The target is a phosphotyrosine protein phosphatase I domain-containing protein from Vibrio.

Target sequence: MTKILFLCSGNYYRSRFCELYFNHLATHHSLPHRASSAALLRDLDNTGNEGAIAKEVFNKLKSLNAQLIDAHRMPRIAHNEDLINADLVYAASESEHRPMVAQHFPNMVNKVQFFQVEDVPIMTPNEAFALLTAEVDQLIHSLRSV

Starting minibinder: MRQYYPWLRLRDRSGPTMTVAVKVIDIATGVIRFAGDIKLPADASREEIRRAQREVLERVERQ

Predicted structure:
């Protein structure tokens, strides 16, 4: 079993989509691999985010007929244990997230791989989801060969 | 090492302009150093948005 950790700033949009989509595909293909996700921001109370996931994430997963496993979990802050216990770690945007990882997890920066998926309004949800689905599909494909 | 993260959020894009909220957040502490809105053309390019973001960040850094 491979444990995957997805990171973004608020754990509400990009990392939550990756987690939910990964776990849907892993379940659909009867794979033992699991994903979780967490936020690189240190305070989630003043984000202005409402609910567990962005509306756009819910709508995209619904359009994919995804089984929503744990979709009601609220955003949470990433801690050392999360990175230590993960086999693979991905953050959504190198430009945004490398400095945050370096600040909070200086001994584990080299463990984190980076996508190049920017937040709204820099990148539209349609564009971001196209990139994120491709990244997660590729990851699932690589893990199916054990 | 970068001290601040200039977090963007789209507030409104219902006309010829869009309103983008910016929070400049101390990376180490999570403390918000600045919160405000910027107005941009609704069709602003990615680079125009990044430039506006950088200008806000630089103002906060000059404190």
């Amino acid at each position: 079993m491979t444990k995957i950790l997805f990171l973004c700033s608020g754990n509400y949009y990009r990392s939550r989509f990756c987690e939910l989509y990964f776990n849907h595909l892993a379940t659909h293909h009867s794979l033992p691999h699991r994903a979780s996700s967490a936020a690189l921001l240190r305070d989630l109370d003043n984000t202005g985010n409402e609910g567990a996931i962005a509306k756009e994430v819910f709508n995209k997963l619904k359009s994919l007929n995804a089984q929503l496993i744990d979709a009601h979990r609220m955003p949470r802050i990433a801690h050392n244990e999360d990175l230590i216990n993960a086999d693979l770690v991905y953050a959504a945007s190198e430009s945004e997230h490398r400095p945050m990882v370096a600040q909070h997890f200086p001994n584990m920066v080299n463990k984190v791989q980076f996508f190049q998926v920017e937040d709204v309004p820099i990148m539209t949800p349609n564009e971001a989801f196209a990139l994120l689905t491709a990244e997660v599909d590729q990851l699932i494909h690589s893990l199916r060969s054990v | 090492m970068r001290q601040y993260y200039p977090w963007l959020r789209l507030r409104d894009r219902s006309g010829p302009t869009m309103t983008v909220a910016v929070k400049v957040i101390d990376i180490a502490t999570g403390v918000i150093r600045f919160a405000g809105d910027i107005k941009l053309p609704a069709d602003a390019s990615r680079e125009e948005i990044r430039r506006a973001q950088r200008e806000v960040l630089e103002r906060v850094e000059r404190q």

All structures and binding effects here are computed predictions that only experiments could confirm.

## Variant 1: I49L

With I49L in place, the binder is predicted to match the template, the best design so far. Both isomers pack from the binder's helix against the target's Pro121 and Ile122, a nonpolar patch suited to either. Binder Leu10 loses touch with target Val120, and the starting design remains the template.

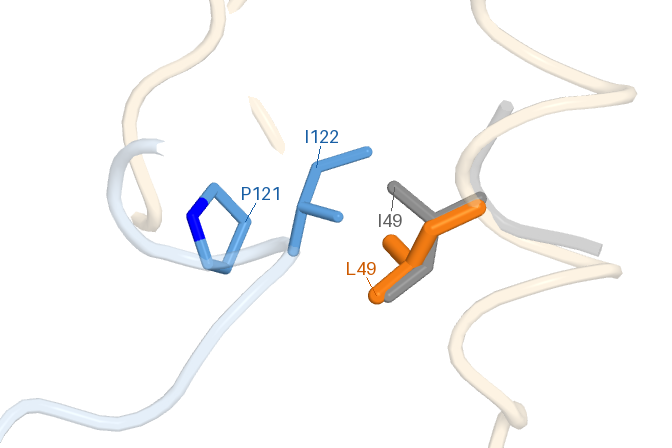
I49L beside target Pro121 and Ile122, with the old side chain gray, the new one orange and target residues blue. Each close-up shows one of several predicted models, with close polar atoms joined by dashes; only those that persist from model to model count as bonds in the text.

## Variant 2: K23V and I27P

Together, K23V and I27P are expected to impair binding severely. In the template, Lys23 hydrogen-bonds to the backbone of target Asn46, while Ile27 lies against target Met100 and Gln103 and makes a backbone hydrogen bond to His104. Valine cannot replace lysine's amino group, and proline restricts the loop. No reliable bound structure emerges, and either swap could be responsible.

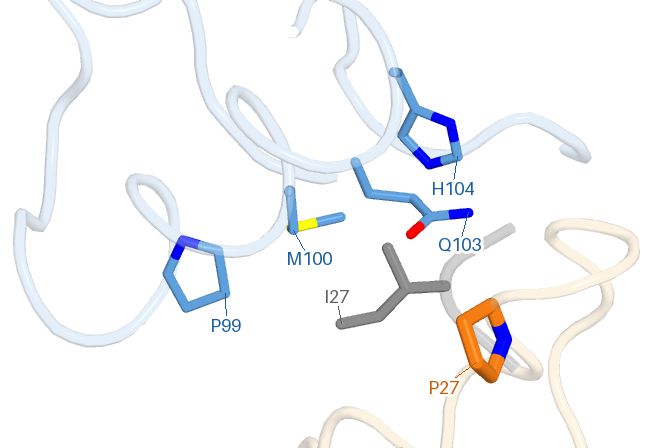
I27P with target Pro99, Met100, Gln103 and His104.

## Variant 3: L10H and K23E

For L10H with K23E, the predicted verdict is strongly unfavorable. Histidine brings polarity where binder Leu10 meets the target's nonpolar Val120 and Pro121, and glutamate cannot donate Lys23's hydrogen bond to target Asn46. Both are plausible costs, but the binder's placement is too uncertain to check them.

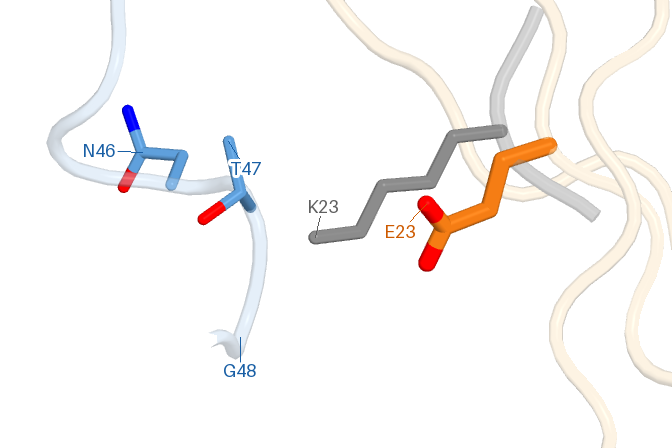
K23E with target Asn46, Thr47 and Gly48.

## Variant 4: R50I

R50I greatly weakens predicted affinity. Isoleucine touches target Ile122 from the helix just as arginine does, but binder Arg2, Leu10 and Ile25 lose contacts with the target's Ser95, Val120 and Leu41, respectively. These scattered losses suggest that the swap shifts how the whole binder sits.

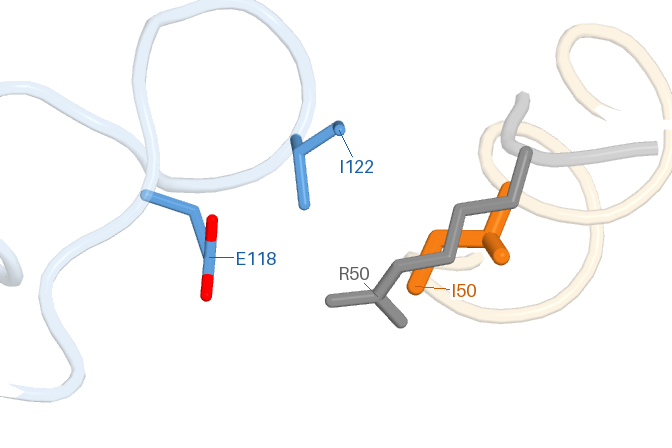
R50I with target Glu118 and Ile122.

## Variant 5: R2F and I49W

The variant carrying R2F and I49W is modelled as far looser than the template. Arg2, in the binder's opening loop, hydrogen-bonds to the backbone of target Ser95 and rests on Pro99. Phenylalanine cannot make that bond, and tryptophan may crowd target Pro121 and Ile122. Without a trustworthy model of the complex, both explanations remain guesses.

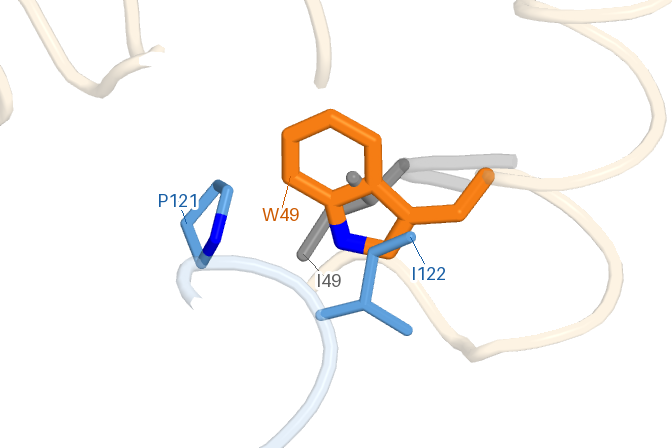
I49W with target Pro121 and Ile122.

## Variant 6: R2H and R46W

With R2H and R46W in place, the binder is predicted to fall far short of the template. The template's Arg46, on the helix, packs against target Ile122, hydrogen-bonds to its backbone and forms a salt bridge with Glu127. Tryptophan lacks that charge, and histidine has less reach than Arg2 toward target Ser95. The pair yields no dependable binding geometry, and their effects cannot be separated.

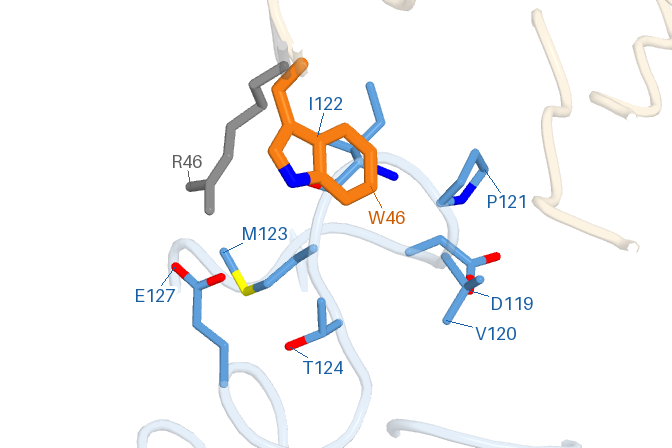
R46W, laid onto the earlier design's pose, with the target's Asp119 to Thr124 and Glu127.

## Variant 7: R2K and L8I

R2K plus L8I is expected to impair binding. Binder Lys2 keeps the contact with target Pro99 but drops the hydrogen bond to Ser95. On the first strand, Ile8 meets target Pro121 and Ile122 as leucine does. The missing bond is a reasonable suspect, though isoleucine's different branching could also matter.

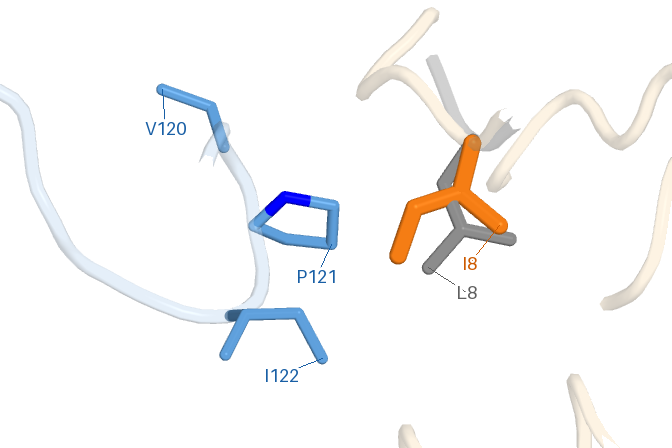
L8I with target Val120, Pro121 and Ile122.

## Variant 8: R46Q

The computed verdict on R46Q is strongly unfavorable. Glutamine preserves both the packing and the backbone hydrogen bond with target Ile122 but, being neutral, forms no salt bridge with Glu127. That is the only visible loss, although it does not establish the cause of so large a drop.

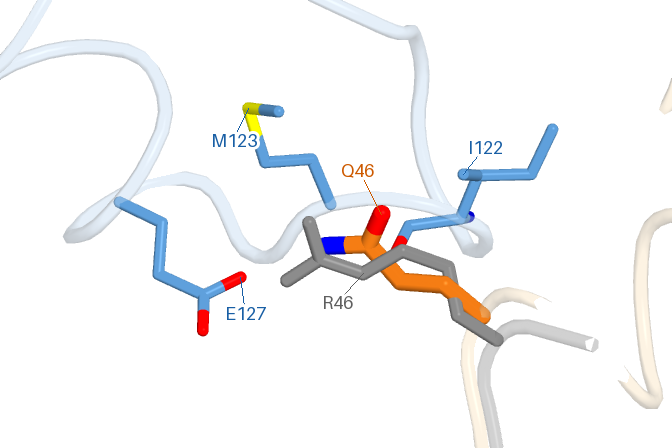
R46Q with target Ile122, Met123 and Glu127.

## Variant 9: A28P

A28P weakens predicted affinity. Proline retains alanine's contact with target Gln103, yet binder Arg2 lets go of target Ser95 and Pro99. A stiffer loop at position 28 may displace the binder's opening residues.

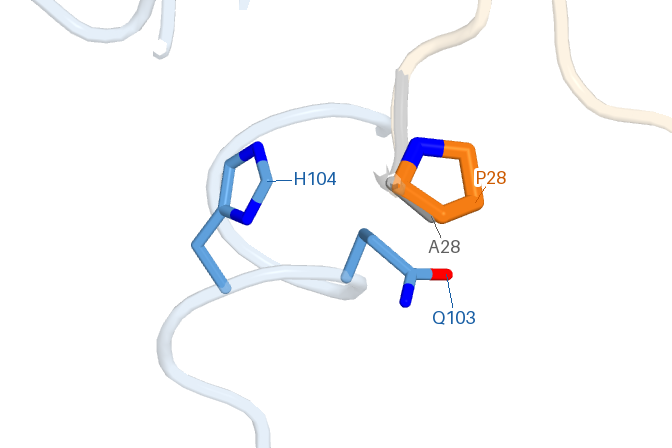
A28P with target Gln103 and His104.

## Variant 10: Y5Q

The Y5Q variant is predicted to bind much more loosely than the template. Tyr5, on the binder's first strand, packs against target Ser9, Leu41, Glu96 and Met100 and hydrogen-bonds to Ser9 and Glu96. Glutamine reaches only Met100 and Glu96, bonding to the latter's backbone.

Binder Arg2 and Leu10 also lose contacts, while Met18 gains one with target Pro121 and Arg46 with Met123. The site seems to need tyrosine's combination of a broad ring and a polar tip.

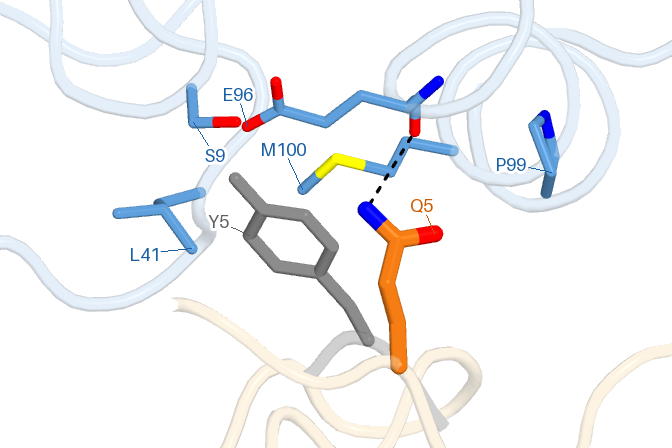
Y5Q with target Ser9, Leu41, Glu96, Pro99 and Met100.

## Variant 11: R9Y and I27F

With R9Y and I27F, the binder is expected to underperform the template by a wide margin. The template's Arg9 hydrogen-bonds to target Asn49 and the backbone of Thr47, which a rigid tyrosine may struggle to reproduce. Phenylalanine adds bulk beside target Met100 and Gln103. No convincing complex is predicted, leaving the cause unresolved.

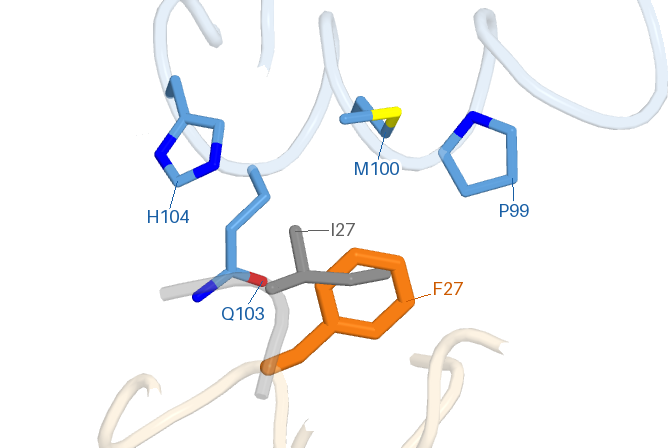
I27F with target Pro99, Met100, Gln103 and His104.

## Variant 12: R13M and R46L

R13M with R46L does severe harm to modelled binding. Binder Arg13 only grazes target Pro121, while leucine at 46 removes the charge facing target Glu127. The variant has no well-defined placement on the target, so neither swap can be singled out.

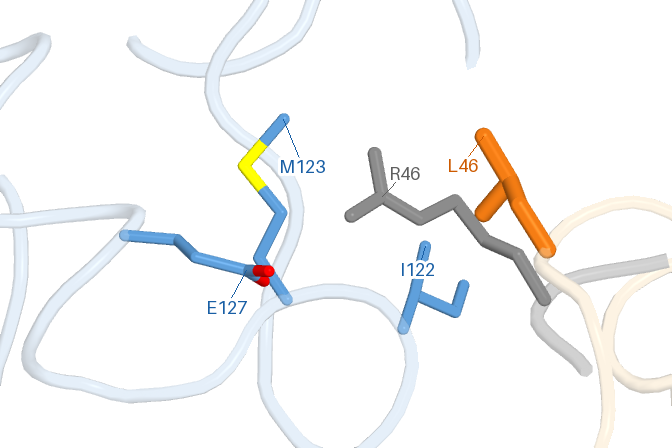
R46L with target Ile122, Met123 and Glu127.

## Variant 13: W7Q and K39E

For W7Q with K39E, the predicted verdict is favorable. Trp7, on the binder's first strand, lies against target Leu41 and Thr47, whereas glutamine only brushes Leu41. Position 39, on the third strand, has no lasting target contact as either residue, and binder Arg46 gains packing with target Met123.

Shedding a bulky ring might let the binder settle better, or the charge reversal might help indirectly, but the contacts do not decide this. Both swaps enter the template.

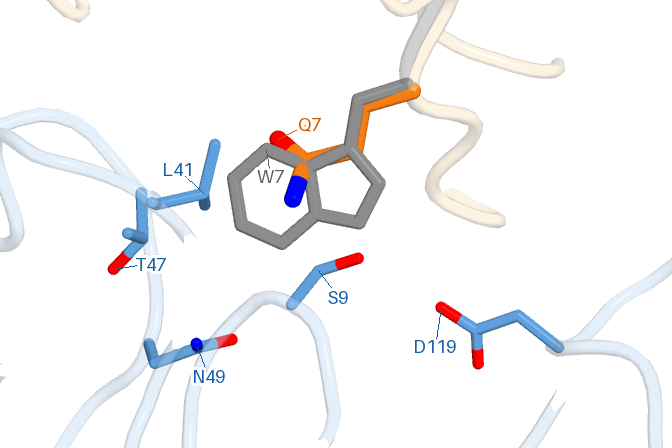
W7Q with target Ser9, Leu41, Thr47, Asn49 and Asp119.

## Variant 14: R13I

R13I lowers predicted affinity. Neither side chain at this first-strand position holds a steady contact with the target. Binder Ile32 picks up target Asn46 while binder Arg46 loses Met123, an exchange that does not clearly explain the decline.

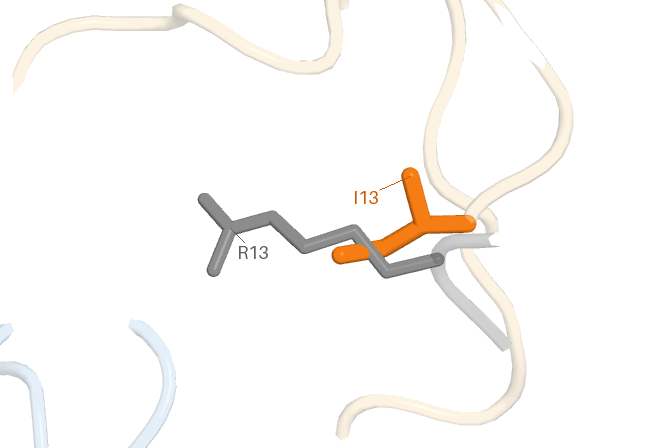
R13I, with no target residue close enough to draw.

## Variant 15: I49L

On the template that now carries Gln7 and Glu39, I49L is predicted to give tighter binding. Leucine again covers target Pro121 and Ile122, and the differences lie elsewhere. Binder Gln7 gains a hydrogen bond to the backbone of target Thr47, and Arg9 gains a salt bridge with Asp119 and a hydrogen bond to the backbone of Val120.

In exchange, binder Tyr5 loses its hydrogen bond to target Ser9, and Arg9 and Leu10 stop packing against Gly48 and Val120, respectively. Leucine may allow a small repositioning that pays off only in this background, so a once-neutral swap can be worth retesting. I49L is carried forward.

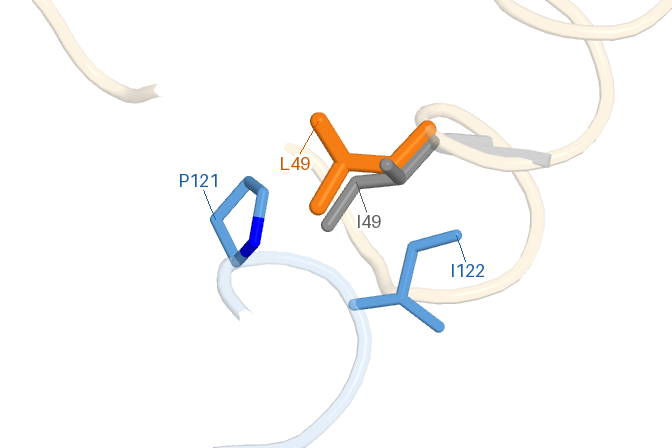
I49L with target Pro121 and Ile122.

## Variant 16: I32Q

With I32Q in place, the binder is predicted to underperform the template. Ile32 rests against target Asn46, but glutamine makes no stable contact. Binder Gly30 loses its backbone hydrogen bond to Asn46, and Gln7 its bond to target Thr47. The nonpolar side chain appears to hold this binder loop in place, even against a polar partner.

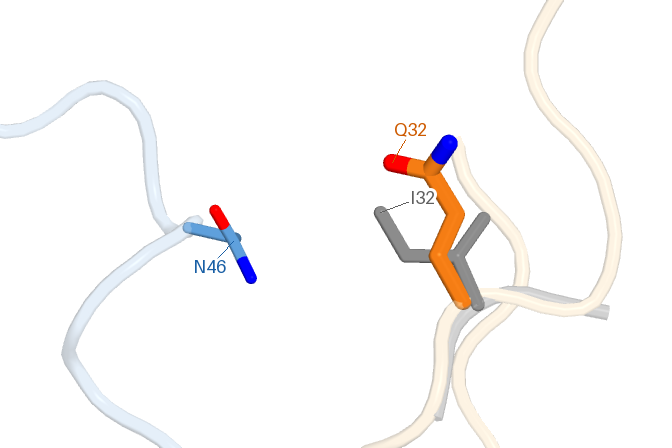
I32Q with target Asn46.

## Variant 17: R59E

R59E is expected to make no real difference to binding. Neither residue, near the end of the binder's helix, engages the target, which may be why a charge reversal is tolerated. The template keeps Arg59.

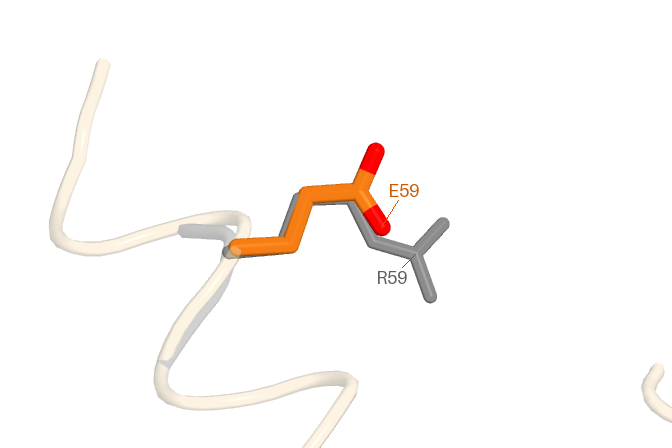
R59E, with no target residue near enough to show.

## Variant 18: K23M

The modelled verdict on K23M is strongly unfavorable, with no credible bound arrangement. Methionine approaches lysine's length but lacks the amino group that bonds from the second strand to the backbone of target Asn46. This lone swap suggests that the charged donor matters, consistent with the paired variants containing K23V and K23E.

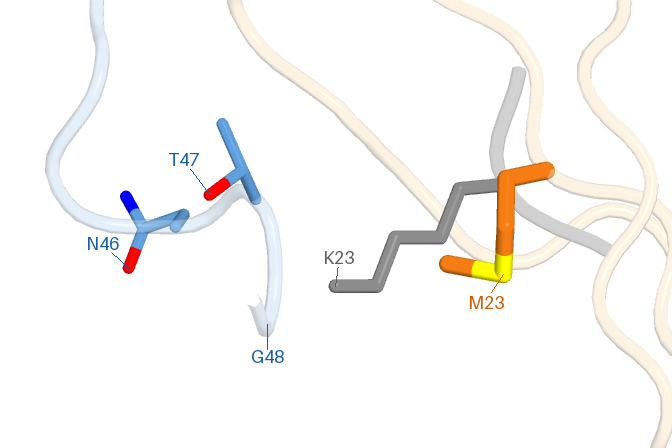
K23M with target Asn46, Thr47 and Gly48.

## Variant 19: R46P

R46P leaves predicted affinity about where it is. Proline only skims target Ile122, giving up arginine's hydrogen bond there and its salt bridge with Glu127. That bridge is therefore not essential in this template, and the contacts do not explain why proline is tolerated here when glutamine fares so poorly in the starting design. The template keeps Arg46.

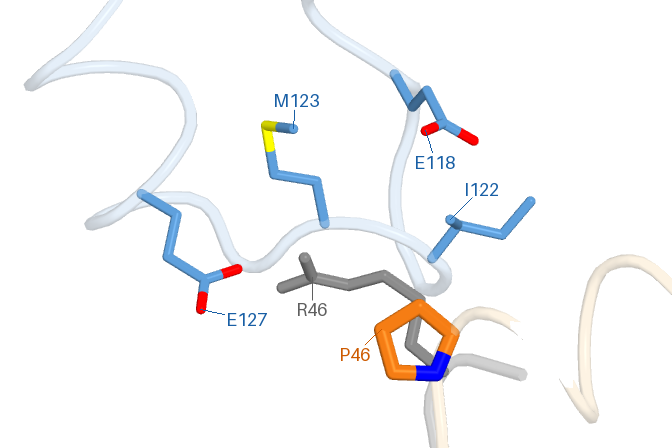
R46P with target Glu118, Ile122, Met123 and Glu127.

## What the predictions favor

The best design combines W7Q, K39E and I49L. It has a confidently modelled interface and is predicted to bind far better than the starting binder.

Final sequence: MRQYYPQLRLRDRSGPTMTVAVKVIDIATGVIRFAGDIELPADASREELRRAQREVLERVERQ

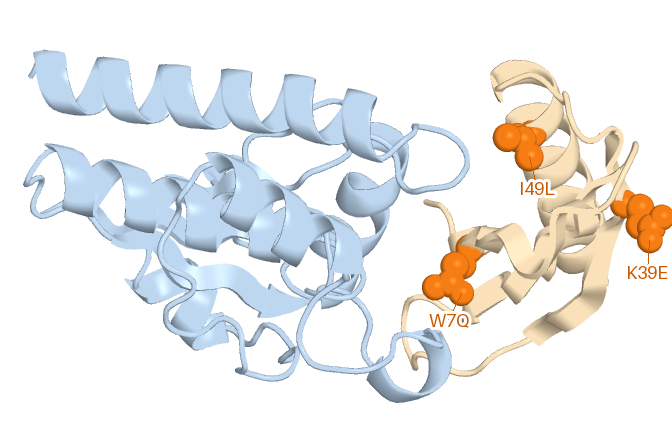
The whole final complex, with the target pale blue, the binder pale orange and side chains that differ from the start as orange spheres.

The predictions favor aliphatic binder side chains, Leu8 and Leu49, against the target's Pro121 and Ile122. Arginines border this patch, with binder Arg9, Arg46 and Arg50 pairing with target Asp119, Glu127 and Glu118, respectively. Of these, Arg46 can give way to proline in the final design at little predicted cost.

Elsewhere, they favor binder Tyr5 among target Ser9, Leu41, Glu96 and Met100, and hydrogen-bond donors facing the target's backbone: Arg2 to Ser95, Gln7 to Thr47 and Lys23 to Asn46. Nonpolar binder residues complete the fit, with Ile25 on target Leu41, Ile27 and Ala28 on Gln103, and Ile32 on Asn46.

Single swaps argue against removing Lys23's amino group or Tyr5's ring, and against proline at binder position 28, glutamine at 32 or 46, and isoleucine at 13 or 50. Larger aromatic rings at 2, 27, 46 or 49 are also suspect, though they appear only in paired swaps.